Researcher: The target is 2-hydroxychromene-2-carboxylate isomerase from Ferrovibrio sp.: MGRRLAIWFDYASPYSYLAVSRIAALRDVILPEATIEWQPFLLGPIFMKRASGAGAFQDVSPAERQYRWRDLERLCALYSLPWQKPRRYPPRGLLAARVTLVALRQGWGEACIRAIYRAGFADDRDIADPTVLGAVIADLGQKPDEILSAAQNESVKAQLRTQVDAAMASGIFGAPSLVVDGEIFWGNDRLEQGLAWARQVWM

The starting binder is a nanobody: QVQLQESGGGLVQAGGSLRLSCAASGNIFIGLSMGWYRQAPGKEREFVAAILFGGLIVYADSVKGRFTISRDNAKNTVYLQMNSLKPEDTAVYYCASITAKYWGQGTQVTVSS

In silico complex, binder last:
């Protein structure tokens, strides 16, 4: 089995947008032989109160929430990532996560993940809306009706439940989380550190 | 927006040294992972060296032990010290951010036999 970098992300997490957008370029430099494992999951009620640095916007004071929106704006400008503060937050990511599991099975998961995050945080579109997801799927050259239908398959629903259970069992409490051989690096601001750790332990 | 400008290229004999500089202007430089890439005529651009946010330094195998990357955050500058140069090092050298896709214009390095 090769060297594997698990990146756990929730579409409700704007800091996950930053990490998923950066990890491939960093991997190419730091760990060119490593495989990125894209791990969609849902933080939902389980983790909202714990993620003061990521993913838990609803549970912080108005001042902290305003700070985080400004921080995201600054980081996106720094990273040259498109950004539009969402008018409705948090987005419901259930259908998007299921679509992503289908895309991962079929081999276009990374493109799907990038496109869904852009729809939500660059274009301020409602990723809970099947019409929005259908347009994203079509723009990627895939068949929206087939993909959306597959996303409602019981095996895909069960897979997403398993993803959430695995995240909890592994000690994941926020998004984004990079996991390397069981070691968790939580947050966009730990991404380089986690990749440096992986490089050191795999040498 | 960050703008990158390379300098320090030139003609040098094999075995010689050059020091390249990459001056950054504009927004926050210190939060970026920075690197050097090079492109020889007729070849694809290739990775040379990187200095990451947080301090990790990575080199391509072909330059290890000969090249040293460093950064001076107070001056918003990244350096590439190139020693024991070989004709195979002849290329246009580009400074870049690893993830934000900021690229410099390039500086020519030519190593003569």
């Amino acid at each position: 089995m090769g060297r594997r970098l698990a990146i756990w992300f929730d579409y409700a997490s704007p800091y996950s947008y930053l990490a998923v957008s950066r990890i491939a370029a960093l991997r190419d430099v730091i760990l060119p032989e490593a495989t990125i494992e894209w791990q969609p999951f849902l933080l939902g009620p389980i983790f909202m109160k714990r993620a003061s640095g990521a993913g838990a916007f609803q549970d912080v004071s108005p001042a902290e929430r305003q700070y985080r929106w400004r921080d995201l704006e600054r980081l996106c400008a720094l990273y040259s990532l498109p950004w539009q503060k969402p008018r409705r937050y948090p987005p419901r990511g259930l259908l998007a996560a299921r679509v992503t599991l289908v895309a991962l099975r079929q081999g276009w998961g990374e493109a799907c993940i990038r496109a869904i995050y852009r729809a939500g945080f660059a274009d301020d579109r409602d990723i809970a809306d099947p019409t929005v997801l259908g347009a994203v799927i079509a723009d990627l050259g895939q068949k929206p009706d087939e993909i959306l239908s597959a996303a409602q398959n019981e095996s895909v629903k069960a897979q997403l439940r398993t993803q959430v259970d695995a995240a909890m069992a592994s000690g994941i409490f926020g998004a984004p989380s990079l996991v390397v051989d069981g070691e968790i690096f939580w947050g966009n601001d730990r991404l380089e550190q986690g990749l440096a750790w992986a490089r050191q332990v795999w040498m | 927006q960050v703008q990158l400008q390379e300098s320090g290229g030139g003609l040098v004999q094999a075995g010689g040294s050059l020091r390249l500089s990459c001056a950054a202007s504009g927004n926050i430089f210190i939060g970026l992972s920075m690197g050097w890439y090079r492109q020889a005529p007729g070849k694809e651009r290739e990775f040379v060296a990187a200095i990451l946010f947080g301090g990790l330094i990575v080199y391509a195998d072909s330059v290890k032990g000969r090249f040293t990357i460093s950064r001076d955050n107070a001056k918003n500058t990244v350096y590439l010290q190139m020693n024991s140069l070989k004709p195979e090092d002849t290329a246009v050298y580009y400074c870049a951010s690893i993830t934000a896709k900021y690229w410099g214009q390039g500086t020519q390095v030519t190593v003569s036999s």

What does the site look like?

Modeller: It is mostly helical. The target offers hydrophobic side chains, including Leu26, Val29, Ile30, Leu78 and Tyr79, along with charged Arg22, Glu192 and Arg199. Numbering runs sequentially along each chain, without an antibody scheme. Every structure and outcome here comes from computational prediction, and none is measured.

Researcher: True or false: changing the binder's valine 58 to glycine strengthens predicted binding.

Modeller: False; predicted binding gets far weaker. Val58, in CDR2, rests against the target's Arg199. Glycine removes that side chain and loosens the backbone, either of which may explain why no reliable pose emerges. The starting design remains the current lead.

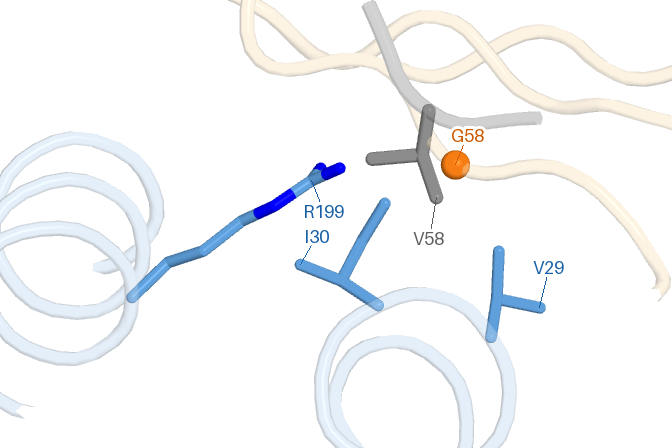
Valine 58 to glycine, with the old side chain in gray, the new residue in orange and target Val29, Ile30 and Arg199 in blue. Here and below, any dashes link polar atoms that lie close in one sampled model; the text follows the consensus of the predictions, so the two can differ.

Researcher: Is leucine 52 to phenylalanine likely to strengthen binding?

Modeller: Yes, the prediction improves. In CDR2, Leu52 touches the target's Ile30, whereas Phe52 also reaches Leu26 and Val29. The larger ring seems to cover this hydrophobic patch more fully. Binder Thr99 and Tyr102 also gain contacts with target Ala25 and Ser80, respectively. This candidate becomes the current lead.

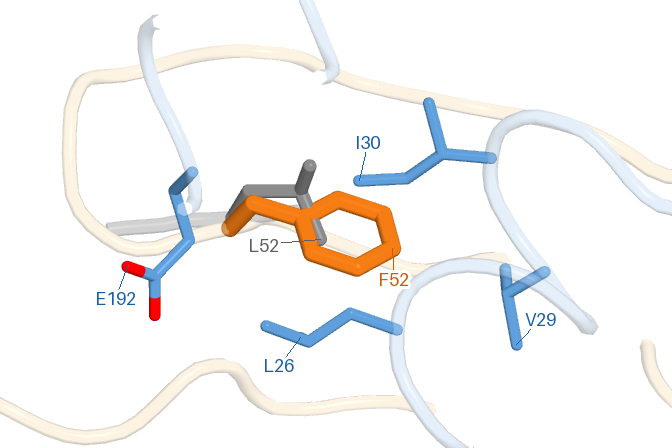
Leucine 52 to phenylalanine, with target Leu26, Val29, Ile30 and Glu192.

Researcher: Is the serine 33 to proline candidate a stronger binder than the current lead?

Modeller: No, it is predicted to be weaker. Ser33, in CDR1, hydrogen-bonds to target Glu192, while proline has no donor and only grazes Glu192 and Leu26. Binder Phe53, Leu56 and Thr99 also lose their respective contacts with target Glu192, Arg199 and Ala25, suggesting a wider disturbance.

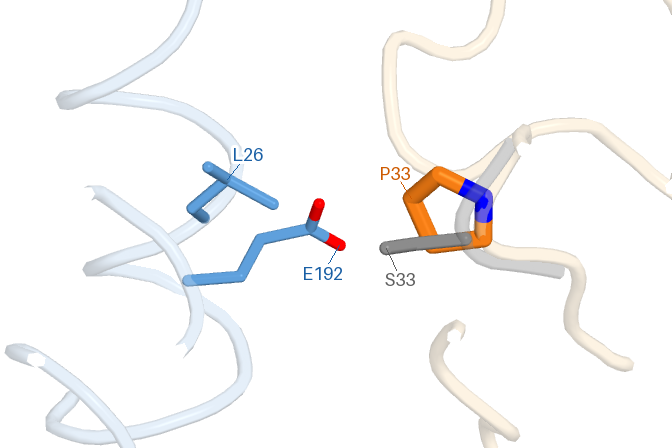
Serine 33 to proline, with target Leu26 and Glu192.

Researcher: True or false: phenylalanine 52 to lysine strengthens binding.

Modeller: False; modelled binding gets much weaker. The ring that covers target Leu26, Val29 and Ile30 is gone, and the binder cannot be placed with confidence. Burying a charge against those hydrophobic residues is probably costly.

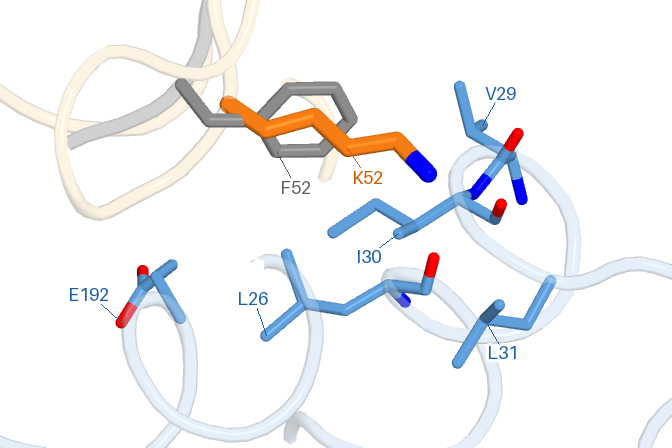
Phenylalanine 52 to lysine, overlaid on the earlier pose, with target Leu26, Val29 and Ile30.

Researcher: Is leucine 56 to proline likely to strengthen binding?

Modeller: No, it is expected to weaken it greatly. Leu56, in CDR2, lies against target Ile30, Ala196 and Arg199, and with proline the pose becomes uncertain. Proline has less reach and restricts the backbone, so it may both remove packing and distort the loop.

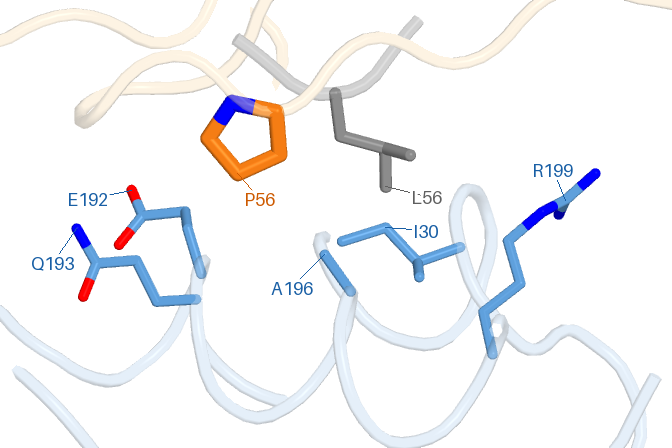
Leucine 56 to proline, with target Ile30, Ala196 and Arg199.

Researcher: Does the tyrosine 102 to isoleucine candidate bind more strongly than the current lead?

Modeller: No, the two are about equivalent in the prediction. Tyr102, in CDR3, hydrogen-bonds to the backbone of target Ala77 and leans on Ser80. Isoleucine only brushes Ser80, while contact with target Ala25 passes from binder Thr99 to Ile98. The tyrosine's contacts appear dispensable, but the current lead keeps it.

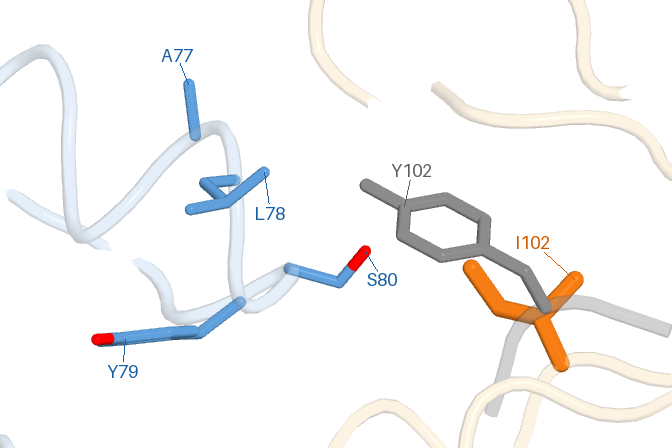
Tyrosine 102 to isoleucine, with target Ala77, Leu78, Tyr79 and Ser80.

Researcher: True or false: isoleucine 98 to asparagine strengthens binding.

Modeller: False; computed binding falls sharply. Ile98, in CDR3, nestles against target Leu26 and Val29, and asparagine leaves no dependable pose. Its amide would probably give up water without finding hydrogen-bond partners on those side chains.

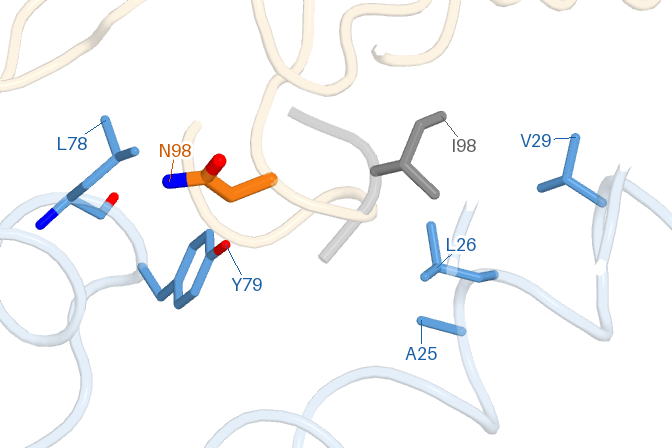
Isoleucine 98 to asparagine, overlaid on the earlier pose, with target Ala25, Leu26 and Val29.

Researcher: Is tyrosine 102 to phenylalanine likely to strengthen binding?

Modeller: No, it is predicted to be roughly neutral. The ring still meets target Ser80, but the hydrogen bond to Ala77 is lost, as is binder Thr99's contact with target Ala25. That bond again seems to add little, perhaps because water can replace it. Tyr102 stays.

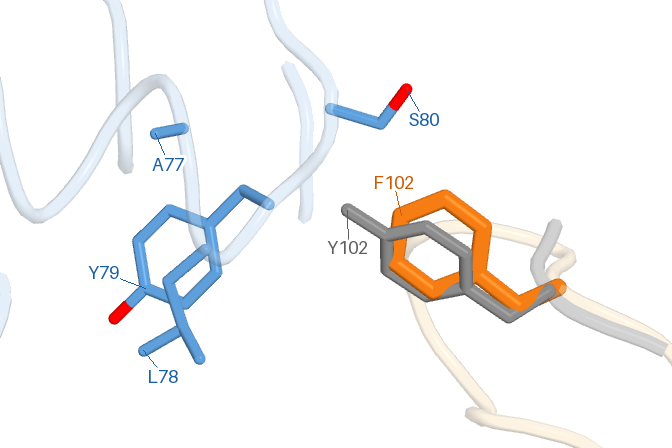
Tyrosine 102 to phenylalanine, with target Ala77, Leu78, Tyr79 and Ser80.

Researcher: Is the threonine 99 to aspartate candidate a stronger binder than the current lead?

Modeller: Yes, it is modelled as stronger. Thr99, in CDR3, touches target Arg22, Ala25 and Leu26. Aspartate gives up Ala25, keeps the others and forms a salt bridge with Arg22, which plausibly outweighs repulsion from the target's nearby Glu192. Binder Lys101 also gains packing and a backbone hydrogen bond with target Ser80. Asp99 joins Phe52 in the current lead.

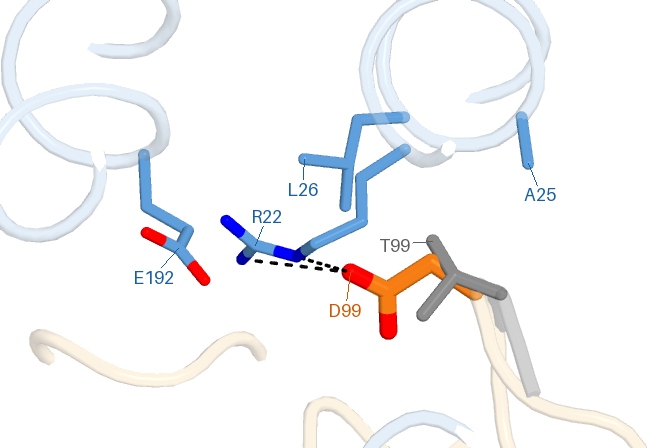
Threonine 99 to aspartate, with target Arg22, Ala25, Leu26 and Glu192.

Researcher: True or false: serine 33 to proline strengthens binding in this new background.

Modeller: False; predicted binding gets far weaker. Here serine and proline alike only skim target Leu26 and Glu192, so their own contacts don't explain the drop. Binder Leu32 gains target Tyr79, but binder Phe53 loses Glu192 and Lys101 loses its hydrogen bond to target Ser80. Proline may be altering the backbone that supports the loops.

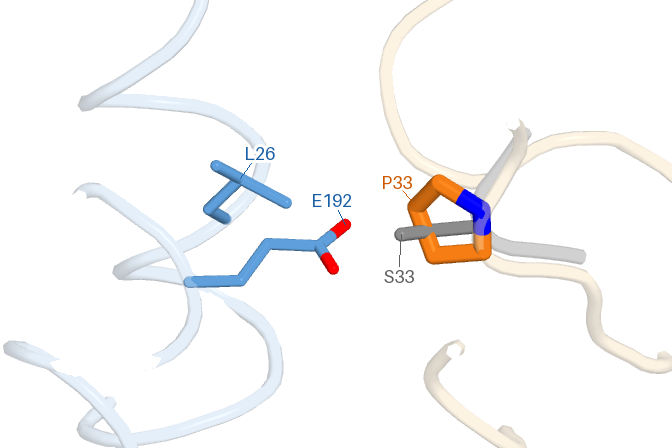
Serine 33 to proline, with target Leu26 and Glu192.

Researcher: Is leucine 56 to tyrosine likely to strengthen binding?

Modeller: No, a large weakening is predicted. Tyrosine keeps leucine's contacts with target Ala196 and Arg199 but loses Ile30, and binder Lys101's hydrogen bond to target Ser80 disappears. A long, flat ring may fit this spot less well than a branched aliphatic side chain.

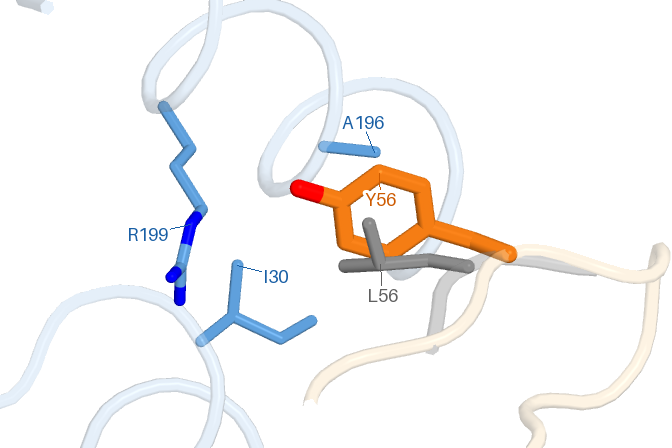
Leucine 56 to tyrosine, with target Ile30, Ala196 and Arg199.

Researcher: Is the serine 33 to histidine candidate stronger than the current lead?

Modeller: No, its computed binding is weaker. Where serine makes only glancing contact, histidine presses against target Glu192 and hydrogen-bonds to it. However, binder Phe53 loses Glu192, and binder Leu56 loses target Ala196 and Arg199. The bulkier residue seems to gain its bond at the expense of CDR2 packing.

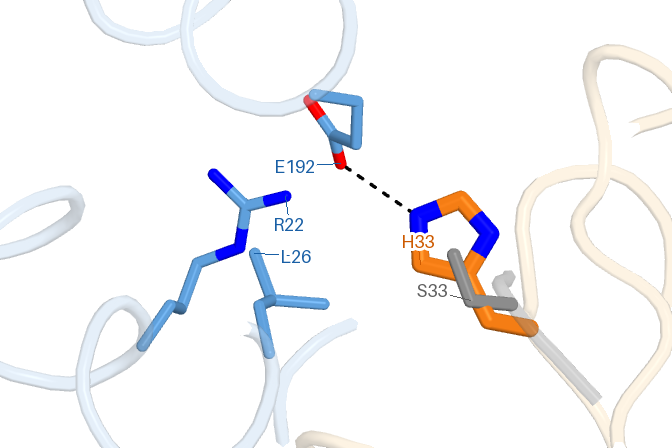
Serine 33 to histidine, with target Arg22, Leu26 and Glu192.

Researcher: True or false: the binder's phenylalanine 29 to isoleucine substitution strengthens binding.

Modeller: True, predicted binding improves. Neither residue at this CDR1 position touches the target consistently. Binder Leu32 gains contact with target Tyr79, while binder Lys101 loses its packing and hydrogen bond with target Ser80. These contacts don't clearly explain the gain, though the loop may settle differently. Ile29 is carried into the current lead.

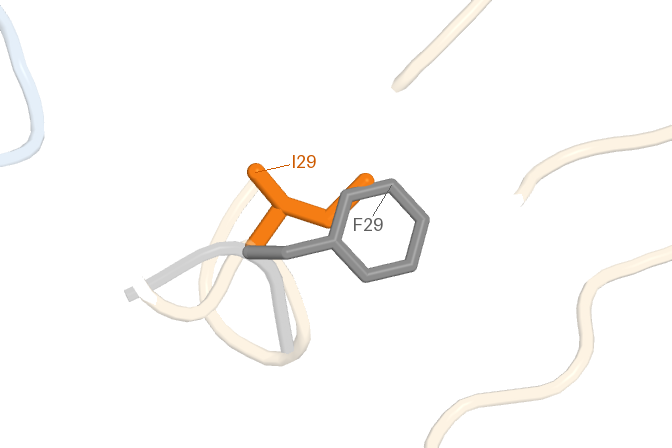
Phenylalanine 29 to isoleucine, with no target residue near enough to draw.

Researcher: Is valine 58 to threonine likely to strengthen binding?

Modeller: No, it is expected to weaken it. Valine sits against target Val29 and Arg199. Threonine, similar in shape, trades that packing for a hydrogen bond to Arg199, and the backbone of binder Ile57 bonds to the same arginine. Nonpolar contact appears to be worth more here than those bonds.

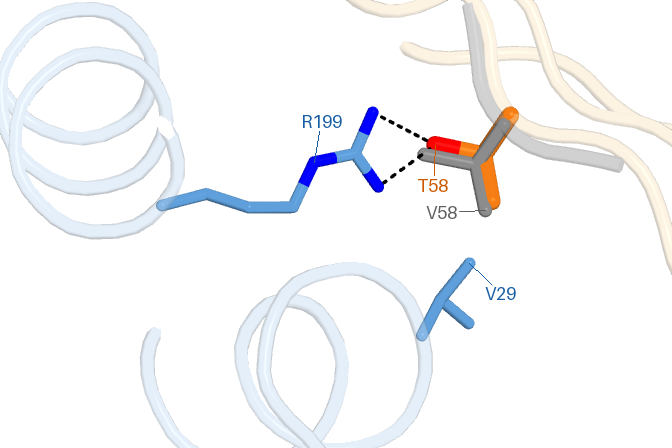
Valine 58 to threonine, with target Val29 and Arg199.

Researcher: Is the isoleucine 98 to leucine candidate a stronger binder than the current lead?

Modeller: No, it is predicted to be far weaker. Ile98 contacts target Leu26 in the current lead, and leucine yields no trustworthy pose. Since both are hydrophobic, this result and the asparagine one suggest that isoleucine's shape matters, with its branch close to the backbone.

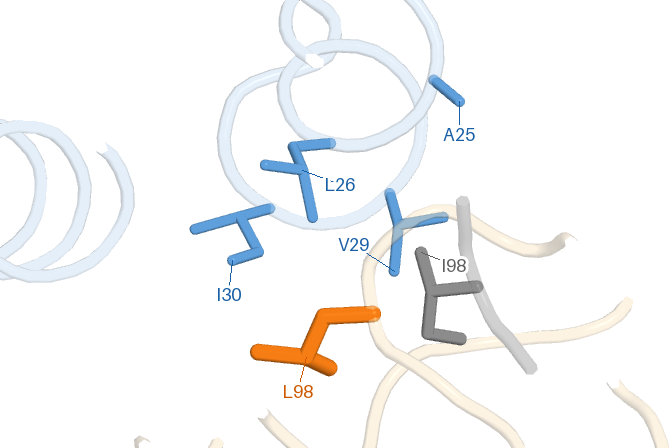
Isoleucine 98 to leucine, with target Ala25, Leu26, Val29 and Ile30.

Researcher: True or false: valine 58 to tryptophan strengthens binding.

Modeller: False; modelled binding drops steeply. Valine's fit against target Val29 and Arg199 gives way to an uncertain pose, probably because tryptophan is too bulky. Taken with glycine and threonine, this points to a need for a compact nonpolar side chain.

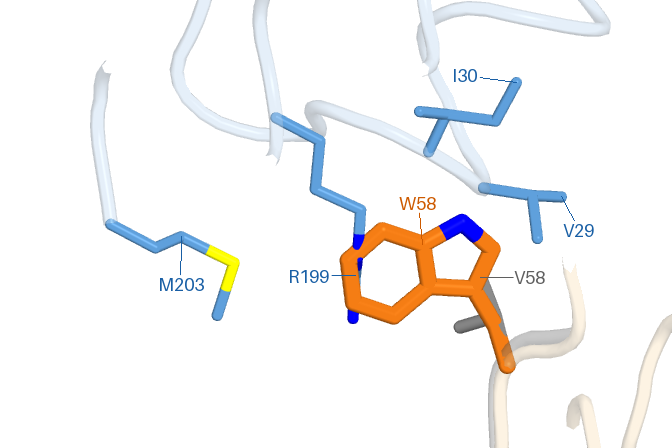
Valine 58 to tryptophan, overlaid on the earlier pose, with target Val29, Ile30, Arg199 and Met203.

Researcher: Is alanine 50 to lysine likely to strengthen binding?

Modeller: No, the prediction is much weaker binding. Ala50, in CDR2, lightly touches target Val29, and with lysine no convincing complex forms. A long, charged side chain may crowd the hydrophobic contacts around that valine.

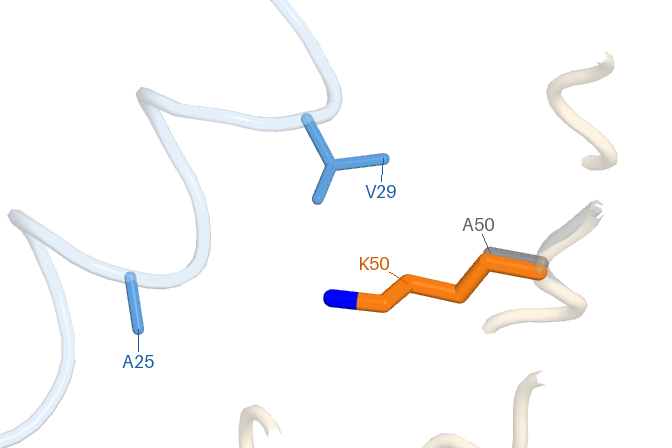
Alanine 50 to lysine, overlaid on the earlier pose, with target Ala25 and Val29.

Researcher: Which design comes out best overall?

Modeller: The one combining leucine 52 to phenylalanine, threonine 99 to aspartate and phenylalanine 29 to isoleucine. It is predicted to bind far better than the start, with a confidently modelled interface.

Its sequence is: QVQLQESGGGLVQAGGSLRLSCAASGNIIIGLSMGWYRQAPGKEREFVAAIFFGGLIVYADSVKGRFTISRDNAKNTVYLQMNSLKPEDTAVYYCASIDAKYWGQGTQVTVSS

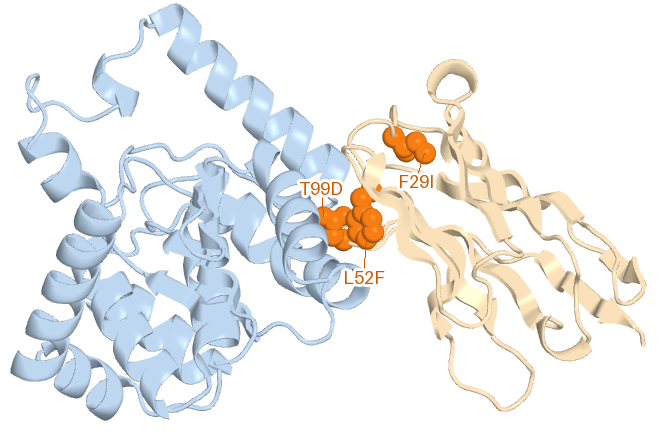
The final complex, with the target in pale blue, the binder in pale orange and the side chains that differ from the start as orange spheres.

Researcher: What does this target want from a binder?

Modeller: The predictions favor closely fitted hydrophobic cover of target Leu26, Val29 and Ile30, extending to Ala196 and Arg199. On the binder, that means an aromatic ring at 52, leucine at 56, valine at 58 and isoleucine at 98, with framework Phe47 also touching the patch. They also favor aspartate at 99 to pair with target Arg22, and isoleucine at binder position 29, which probably acts indirectly. Position 102 is more forgiving, accepting tyrosine, phenylalanine or isoleucine.

They favor keeping the binder's small Ser33 and Ala50, and avoiding lysine at 50 or 52, proline at 33 or 56, and large rings at 56 or 58. New hydrogen bonds that come at the cost of existing packing appear to be a poor trade on this surface.